The target is the J domain of the co-chaperone protein HscB homolog from Aeromonas salmonicida.

Target sequence: NHFELFGLVEGFELDTRKLADTYRQLQTQFHPDRFATAPEREQLVAVQRAAQINDAYTTLKTPLRRAEYLLSL

Starting antibody Fv, with its heavy (HC) and light (LC) chains each numbered sequentially: VH: EVQLVQSGAEVKKPGSSVKVSCKASGYTFNFYDISWVRQAPGQGLEWMGEIILNYGETYYAQKFQGRVTITADESTSTAYMELSSLRSEDTAVYYCARPNPLITEFNYWGQGTLVTVSS VL: NFMLTQPHSVSESPGKTVTISCTRSSGSIGDNFVQWYQQRPGSAPTTVIYRNTDRPSGVPDRFSGSIDSSSNSASLTISGLKTEDEADYYCQSRDSSLSAVVFGGGTKLTVL

This is the structural model for those sequences.
């Protein structure tokens, strides 16, 4: 789940600064520009990981979407 | 609970191959990666490679490229690592582990499989 | 690929503080998360630090992790050293291409 991907404890209360800091580091790590000269399959994995990071971040960063996500679990 | 249960110890002759299994339970197998790490007696941890099940990709450490094959059977939630052209230096405990796909923390490990290569 | 270099062994007395270094040979230590594992004989490794500085549940707060960009290294610090801390310790990170994982060579901690 999204909490697990970011190494966060599942729950409505979370450390939003830790969430943002982790997101920033992951965005740097998986940014497609870093893979421009990599083999095509590595580029694909990087794009898919970046999408996964963005989806998890946008779900967790707002209280409403976070709450909806917790209920879906 | 997440569990990774590996096949039993093996004794192999030089030049042969070994295939170690890792049966996963307690989570959705396809959503996570499986890595293989070995440890020779008295030595450190050595990453061999991983399979990214969600995207169907495999990566191998350069040292093992050409000798190691990592596969998985989704219907049985089981990953496999096959190492060919065995030598005495391949004597080690072989672990499977489930890393966090983004942070790359190895927080779940199998119990280890001792592979002994002797003539 | 790159290497993570650790001292082969460290030792210190109970109650004291020890620091284990983990130096990255190429690429920036800060670009990829560093984990630290403890391993006792006959057992699989267990995480003591992940995401550079965080402790899993159940790991005492006397274990801490840090990153030093100027020396391109990570450190594991264990304060209030106990005899039960005697173990092998490994740092671990991923390369910048994200296609390989690297473990440090390991450090044997002896508590005298």
């Amino acid at each position: 789940n999204h909490f697990e991907l970011f190494g966060l404890v599942e729950g409505f209360e979370l450390d939003t600064r830790k969430l943002a800091d982790t997101y920033r580091q992951l965005q740097t790590q998986f940014h497609p520009d870093r893979f421009a000269t990599a083999p095509e399959r590595e580029q694909l994995v990087a794009v898919q990981r970046a999408a996964q990071i963005n989806d998890a971040y946008t779900t967790l960063k707002t209280p409403l979407r976070r709450a909806e996500y917790l209920l879906s679990l | 609970e997440v569990q990774l249960v590996q096949s039993g110890a093996e004794v192999k002759k030089p030049g042969s191959s070994v295939k170690v299994s890792c049966k996963a339970s307690g989570y959705t197998f396809n959503f996570y990666d499986i890595s293989w790490v070995r440890q020779a007696p008295g030595q450190g941890l050595e990453w061999m490679g991983e399979i990214i099940l969600n995207y169907g990709e495999t990566y191998y450490a350069q040292k093992f490229q050409g000798r190691v094959t990592i596969t998985a059977d989704e219907s049985t939630s089981t990953a496999y690592m096959e190492l060919s052209s065995l030598r005495s230096e391949d004597t080690a405990v072989y672990y499977c582990a489930r890393p966090n796909p983004l942070i790359t923390e190895f927080n779940y490990w199998g119990q280890g499989t001792l592979v002994t290569v002797s003539s | 690929n790159f290497m993570l270099t650790q001292p082969h062994s460290v030792s210190e007395s109970p109650g004291k503080t020890v620091t284990i270094s983990c130096t990255r040979s190429s690429g920036s230590i800060g670009d990829n998360f560093v984990q630290w594992y403890q391993q006792r004989p006959g057992s699989a490794p267990t995480t003591v630090i992940y995401r550079n500085t965080d402790r899993p549940s159940g790991v005492p707060d006397r274990f801490s992790g840090s990153i030093d960009s100027s020396s391109n290294s990570a450190s594991l610090t264990i304060s209030g050293l106990k005899t039960e801390d005697e173990a092998d310790y490994y740092c671990q990170s991923r390369d910048s291409s994200l296609s390989a994982v690297v473990f440090g060579g390991g450090t044997k901690l002896t508590v005298l």

Every structure and outcome here is a computed prediction, with no assay behind it.

## Step 1: HC Y55Q

HC Tyr55, in CDR-H2, rests against target Gln48. With Y55Q, is modelled binding tightened or loosened?

Prediction: Loosened, by the look of it. The variant cannot be placed reliably on the target, so its contacts are unknown. Glutamine may lack the broad packing surface of the ring. The starting design remains the template, the best design so far.

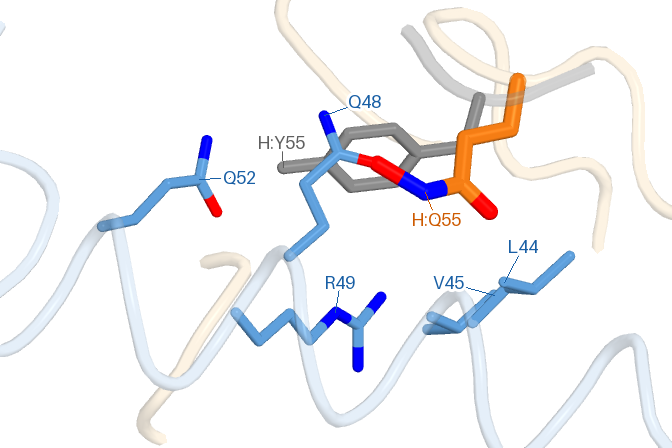
HC Y55Q near target Val45, Gln48 and Arg49, with the old side chain gray, the new one orange and target residues blue. These views use one predicted model apiece and draw its polar contacts as dashes; the discussion ignores those that don't recur across predictions.

## Step 2: HC Y55L and HC P101I

HC Tyr55 lies against target Gln48, and HC Pro101, in CDR-H3, against target Leu5. Would you expect Y55L with P101I to help this binder engage the target?

Prediction: No, the pair should hinder engagement. No trustworthy arrangement of the complex emerges. Losing the aromatic ring could cost packing, and losing proline could relax the loop, but the two effects cannot be separated here.

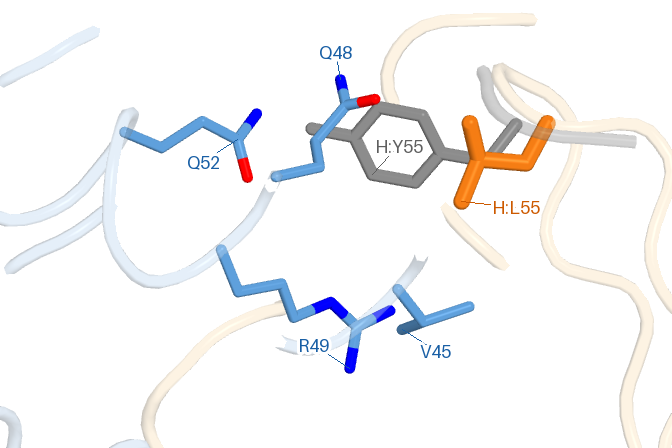
HC Y55L beside target Val45, Gln48, Arg49 and Gln52.

## Step 3: HC E57L

In CDR-H2, HC Glu57 forms a salt bridge with target Arg41 and packs against both Arg41 and Val45. Would you expect E57L to destabilise the complex?

Prediction: No, the complex is likely stabilised, and by a wide margin. HC Leu57 lies against target Arg41 and Glu42. Backbone hydrogen bonds to Arg41 now come from HC Tyr55 and Gly56 instead of HC Thr58, and HC Tyr59 gains a hydrogen bond to Glu42.

Leucine probably suits the nonpolar stems of these charged target residues, while removing a negative charge near Glu42. A salt bridge has to be judged together with its neighbours. This variant becomes the template.

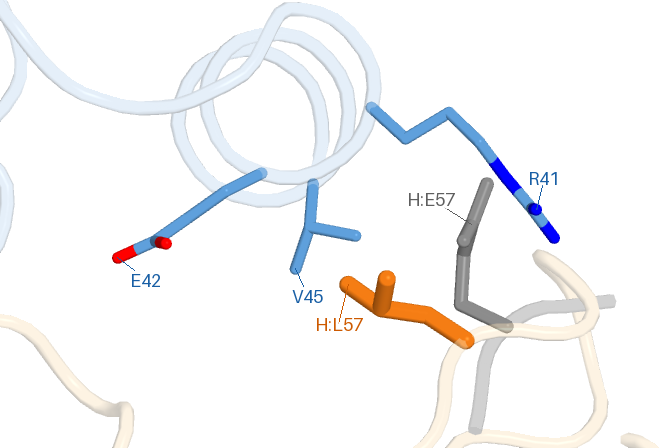
HC E57L with target Arg41, Glu42 and Val45.

## Step 4: HC N100M and HC P101Y

In CDR-H3, HC Asn100 hydrogen-bonds to the backbone of target Glu4, and HC Pro101 touches target Leu5. How would you rate N100M with P101Y: helps, hurts, or neutral?

Prediction: Hurts, badly. The binder finds no convincing position on the target. Methionine cannot reproduce the amide's hydrogen bond, and tyrosine puts a bulky side chain where a compact ring constrained the backbone. Either or both could be responsible.

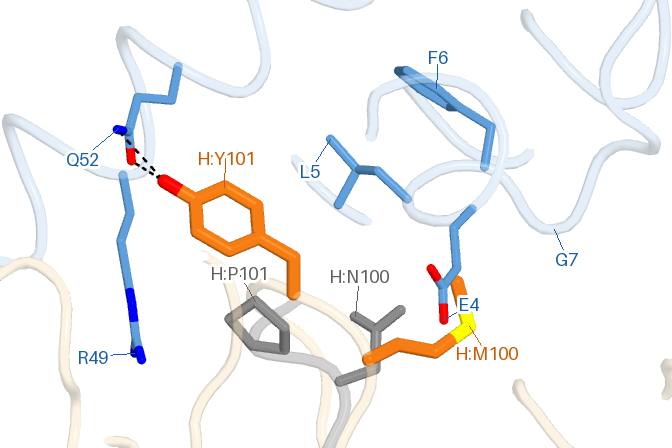
HC N100M and P101Y near target Glu4, Leu5, Phe6 and Arg49.

## Step 5: HC N100D

Aspartate has nearly the shape of HC Asn100, the hydrogen-bond partner of the target's Glu4 backbone. Does N100D give better predicted affinity than the template has?

Prediction: No, much poorer computed affinity. HC Asp100 holds no lasting contact with the target. The salt bridge from HC Arg98 to target Glu4 disappears, as do the contacts of HC Pro101 with target Leu5 and HC Gly56 with target Arg41. HC Ile103 and LC Arg51 gain contacts around target Leu5 and Phe6, evidently without compensating.

Aspartate's side chain lacks the amide's hydrogen-bond donor, and its charge may also repel Glu4.

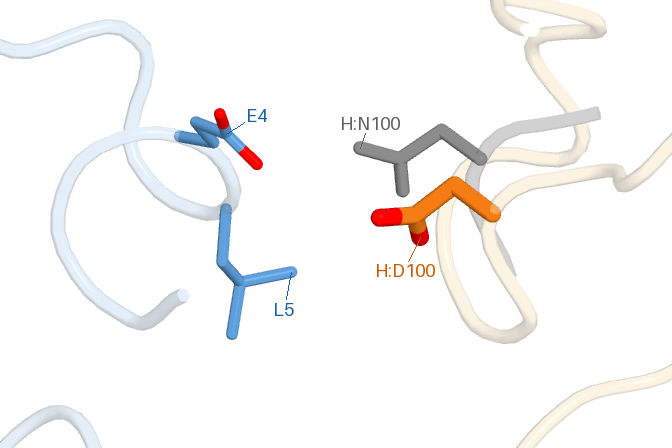
HC N100D beside target Glu4 and Leu5.

## Step 6: HC N100V

Valine offers a small, uncharged substitute for HC Asn100 beside the target's Glu4 backbone. Would you classify N100V as likely affinity-enhancing, affinity-reducing, or neutral?

Prediction: Strongly affinity-reducing in the modelling, with no dependable binding geometry. Since valine is neutral, charge repulsion cannot explain every loss at this position. Valine, aspartate and methionine all lack a side-chain hydrogen-bond donor, which suggests that this is what asparagine supplies.

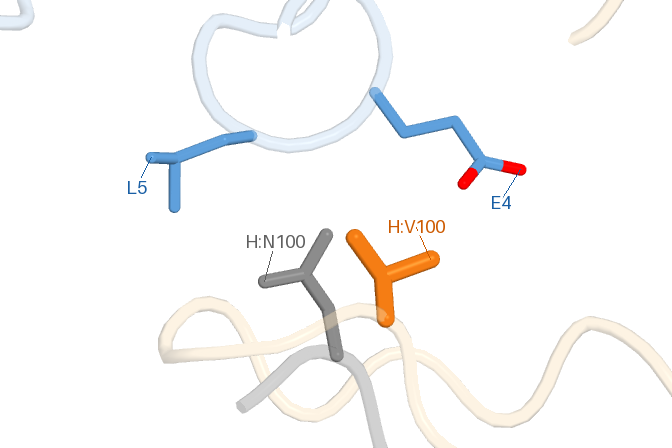
HC N100V beside target Glu4 and Leu5.

## Step 7: HC G56D and LC G30L

Two glycines make backbone hydrogen bonds: HC Gly56, in CDR-H2, to target Arg41, and LC Gly30, in CDR-L1, to target Gln25. With G56D and G30L, is modelled binding tightened or loosened?

Prediction: Tightened, by the look of it. HC Asp56 keeps the backbone bond to Arg41, while LC Leu30 only grazes Gln25. A negative charge near the arginine may help, but the contacts show no clear cause, and neither mutation is tested alone. Both enter the template.

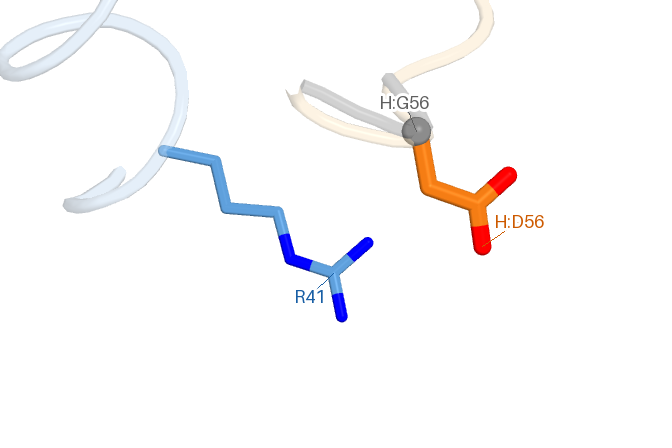
HC G56D next to target Arg41.

## Step 8: HC L102M

HC Leu102, in CDR-H3, nestles among target Leu5, Phe6, Leu26, Phe30, Arg49 and Ile53. Would you expect L102M to help the binder engage the target?

Prediction: No, it should hinder engagement. HC Met102 occupies the same largely hydrophobic pocket, but leaves target Phe6 and reaches Gln52. Target Val45 loses HC Ile52 as a partner and gains LC Leu98. The longer, more flexible methionine probably fits less snugly than branched leucine.

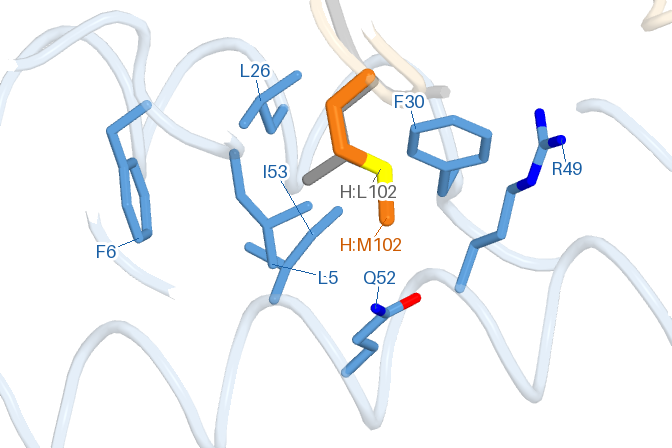
HC L102M among target Leu5, Phe6, Leu26, Phe30, Gln52 and Ile53.

## Step 9: LC N52Q

LC Asn52, in CDR-L2, makes only glancing contact with target Gln25. Would you expect N52Q to destabilise the complex?

Prediction: No, complex stability likely stays about the same. LC Gln52 brushes Gln25 just as lightly, so lengthening this peripheral amide seems to matter little. Elsewhere, HC Tyr32 loses its hydrogen bond to target Glu4 at no apparent net cost. The template keeps asparagine.

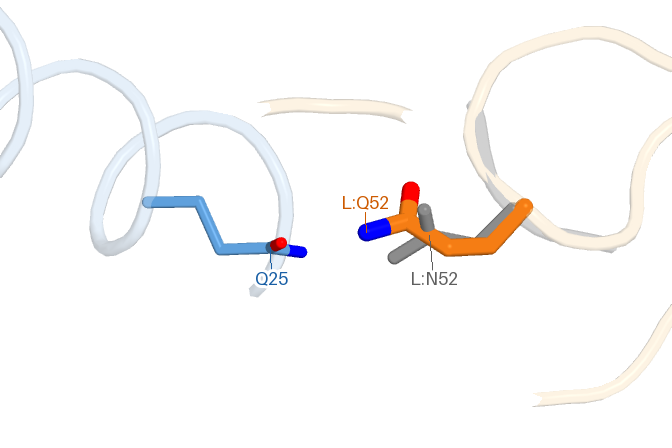
LC N52Q near target Gln25.

## Step 10: HC L57D

HC Leu57 sits against target Arg41 and Glu42, and aspartate would bring a short acidic side chain to that spot. How would you rate L57D: helps, hurts, or neutral?

Prediction: Hurts, severely. The modelled complex is too uncertain to read contacts from. Both glutamate and aspartate fare far worse here than leucine, supporting the inference that this position favors nonpolar packing over a negative charge beside Glu42.

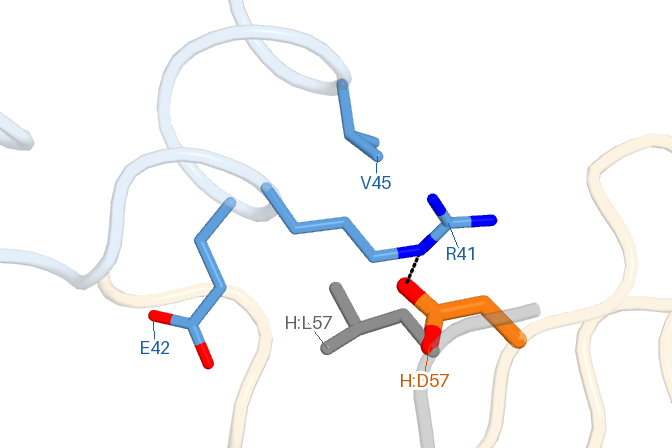
HC L57D with target Arg41, Glu42 and Val45.

## Step 11: HC Y32L and LC N52D

HC Tyr32, in CDR-H1, hydrogen-bonds to target Glu4, while LC Asn52 skims target Gln25. Does Y32L with N52D give better predicted affinity than the template has?

Prediction: No, far poorer computed affinity, and no well-defined placement of the binder. Leucine cannot make the tyrosine's hydrogen bond, yet that bond also vanishes in step 9 without evident harm. The missing ring or the new LC charge may matter more, though this pair cannot tell us which.

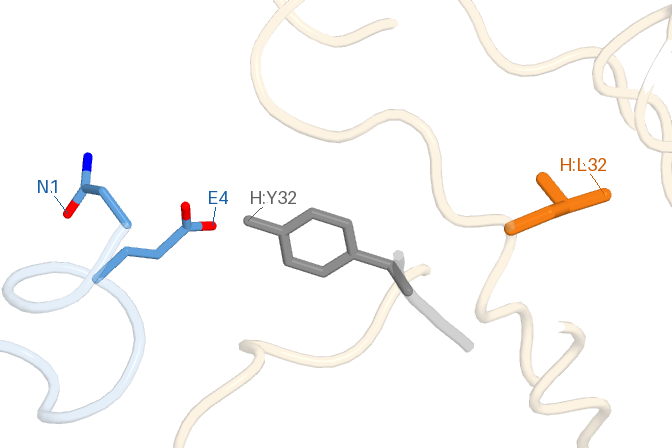
HC Y32L near target Asn1 and Glu4, with the variant laid onto the template's pose.

## Step 12: HC I103L

HC Ile103, in CDR-H3, presses against target Phe6. Leucine is the same size but branches one carbon farther from the backbone. Would you classify I103L as likely affinity-enhancing, affinity-reducing, or neutral?

Prediction: Affinity-enhancing in the modelling. HC Leu103 only brushes target Leu5, Phe6 and Gly7, so its own contacts do not explain the gain. Farther away, HC Asp56 forms a salt bridge with target Arg41, and LC Leu98 gains packing against target Glu42 and Val45. The altered branching may let the whole binder settle differently. I103L joins the template.

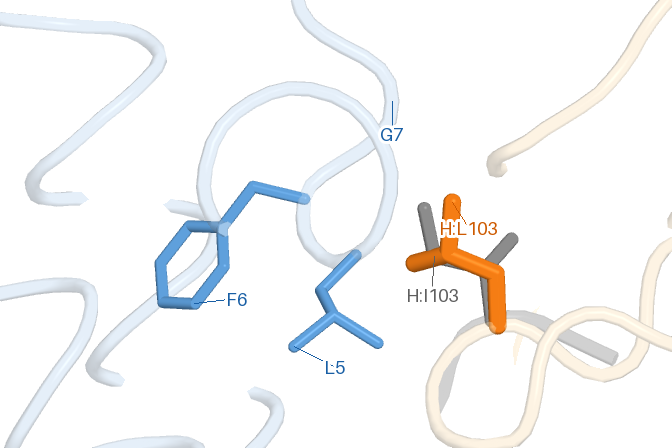
HC I103L beside target Leu5, Phe6 and Gly7.

## Step 13: HC D56Y and LC L98F

HC Asp56 holds target Arg41 through a salt bridge and a backbone hydrogen bond. LC Leu98, in CDR-L3, touches target Phe35, Glu42 and Val45, with a backbone hydrogen bond to Glu42. With D56Y and L98F, is modelled binding tightened or loosened?

Prediction: Loosened, it appears. HC Tyr56 hardly meets Arg41, and LC Phe98 trades the leucine's partners for target Phe30. LC Arg51 gains a hydrogen bond to target Thr22. The lost charge pair and the displaced packing are both plausible causes.

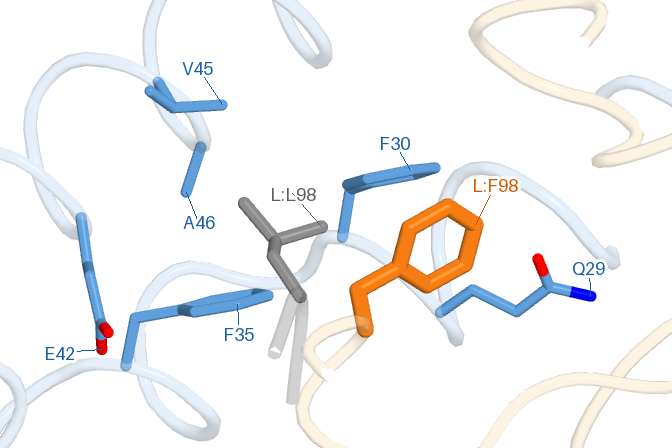
LC L98F among target Phe30, Phe35, Glu42 and Val45.

## Step 14: LC R51Y

LC Arg51, in CDR-L2, hydrogen-bonds to the backbone of target Phe6 and Gly7. It also lies against target Thr22 and Lys18, close to the lysine's like charge. Would you expect R51Y to help the binder engage the target?

Prediction: No, it should greatly hinder engagement. No reliable bound structure results. Tyrosine removes the possible repulsion but cannot copy arginine's spread of hydrogen-bond donors, whose bonds to the backbone probably outweigh the cost of sitting near Lys18.

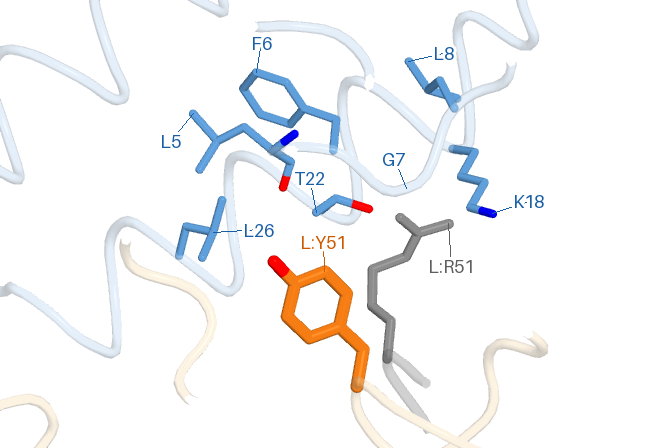
LC R51Y near target Phe6, Gly7, Lys18 and Thr22.

## Step 15: HC L102I

In the current template, HC Leu102 contacts target Leu5, Phe6, Leu26, Arg49 and Ile53. Would you expect L102I to destabilise the complex?

Prediction: Yes, the complex is likely destabilised. HC Ile102 gains target Phe30 but loses Phe6. HC Leu103 now packs against Phe6 and HC Tyr59 against target Glu42, while LC Leu98 gives up its packing with Glu42 and HC Ile52 with target Val45.

Both isoleucine and methionine lose contact with Phe6, suggesting that this pocket selects for leucine's shape as well as its hydrophobicity.

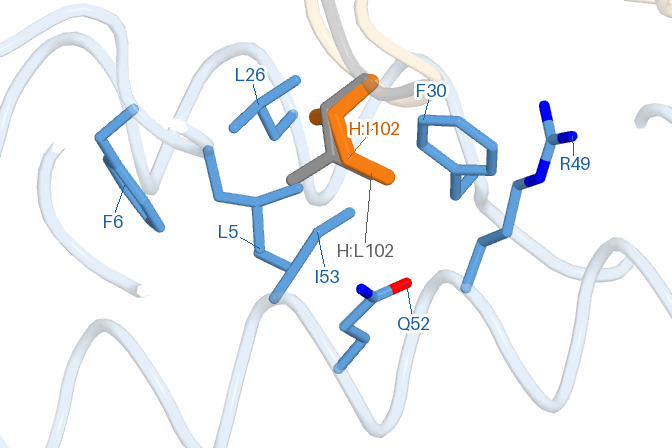
HC L102I among target Leu5, Phe6, Leu26, Phe30, Arg49 and Ile53.

## Step 16: LC F33L

LC Phe33, in CDR-L1, spans Gln25, Leu26 and Gln29 on a target helix. How would you rate F33L: helps, hurts, or neutral?

Prediction: Hurts. LC Leu33 packs only against Gln25, though it makes a backbone hydrogen bond to Gln29. LC Asp54 loses packing against target Lys18, and new contacts, including LC Asp31 with target Arg34, do not make up the difference. The flat ring probably covers this helix face more fully than leucine can.

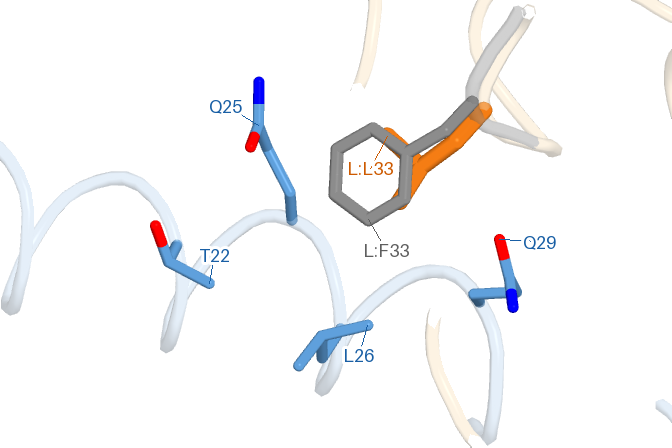
LC F33L against target Thr22, Gln25, Leu26 and Gln29.

## Step 17: HC R98Y

HC Arg98, at the base of CDR-H3, forms a salt bridge with target Glu4. Does R98Y give better predicted affinity than the template has?

Prediction: No, much poorer computed affinity, and the binder's position becomes uncertain. Tyrosine has no positive charge to offer Glu4, which is the simplest explanation, although arginine may also support the loop's shape.

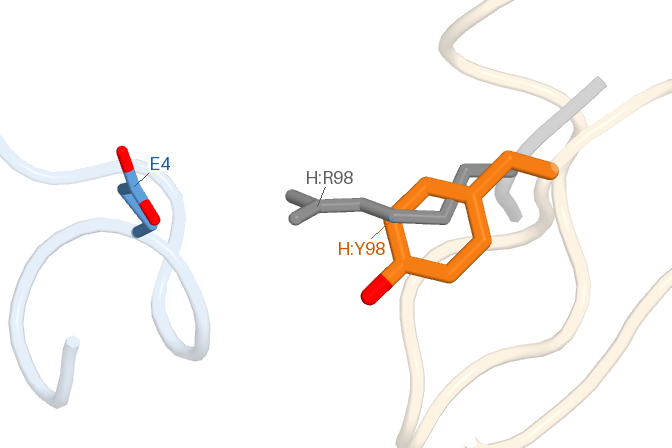
HC R98Y beside target Glu4.

## What this target wants

The best design overall is the template from step 12, carrying HC G56D, HC E57L, HC I103L and LC G30L. It is predicted to bind far better than the starting design, with a confidently modelled interface.

Final sequence: VH: EVQLVQSGAEVKKPGSSVKVSCKASGYTFNFYDISWVRQAPGQGLEWMGEIILNYDLTYYAQKFQGRVTITADESTSTAYMELSSLRSEDTAVYYCARPNPLLTEFNYWGQGTLVTVSS VL: NFMLTQPHSVSESPGKTVTISCTRSSGSILDNFVQWYQQRPGSAPTTVIYRNTDRPSGVPDRFSGSIDSSSNSASLTISGLKTEDEADYYCQSRDSSLSAVVFGGGTKLTVL

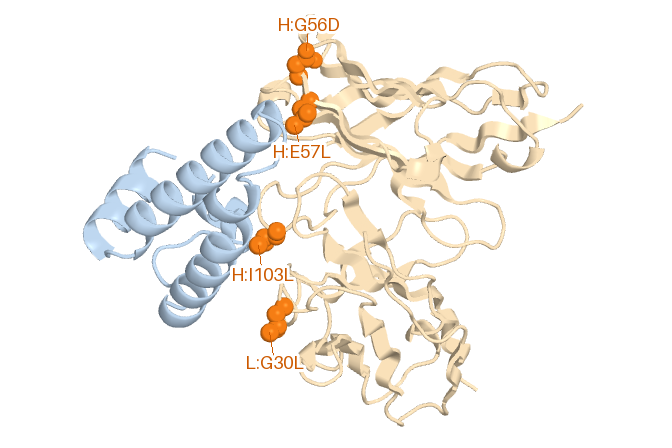
The whole final complex, with the target pale blue, the binder pale orange and side chains that differ from the start as orange spheres.

The predictions favor a closely fitted hydrophobic centre. HC Leu102 suits the pocket formed by target Leu5, Phe6, Leu26, Arg49 and Ile53 better than methionine or isoleucine does, and leucine is also preferred to isoleucine at HC position 103. Aromatic rings are favored against the helices, with LC Phe33 over target Gln25, Leu26 and Gln29, and HC Tyr55 over target Leu44, Val45 and Gln48.

Along target Glu4 to Gly7, the predictions favor hydrogen-bond donors facing the backbone, supplied by HC Asn100 and LC Arg51, and a positive partner for Glu4, supplied by HC Arg98. Around target Arg41 and Glu42, the placement of charge seems to matter: the best design pairs HC Asp56 with the arginine and keeps neighbouring HC Leu57 nonpolar. The separate contributions of HC Asp56 and LC Leu30 remain unresolved.

The predictions argue against an acid at HC position 57, a side chain without a donor at HC position 100, tyrosine in place of HC Arg98 or LC Arg51, and smaller substitutes for the rings of HC Tyr55 and LC Phe33.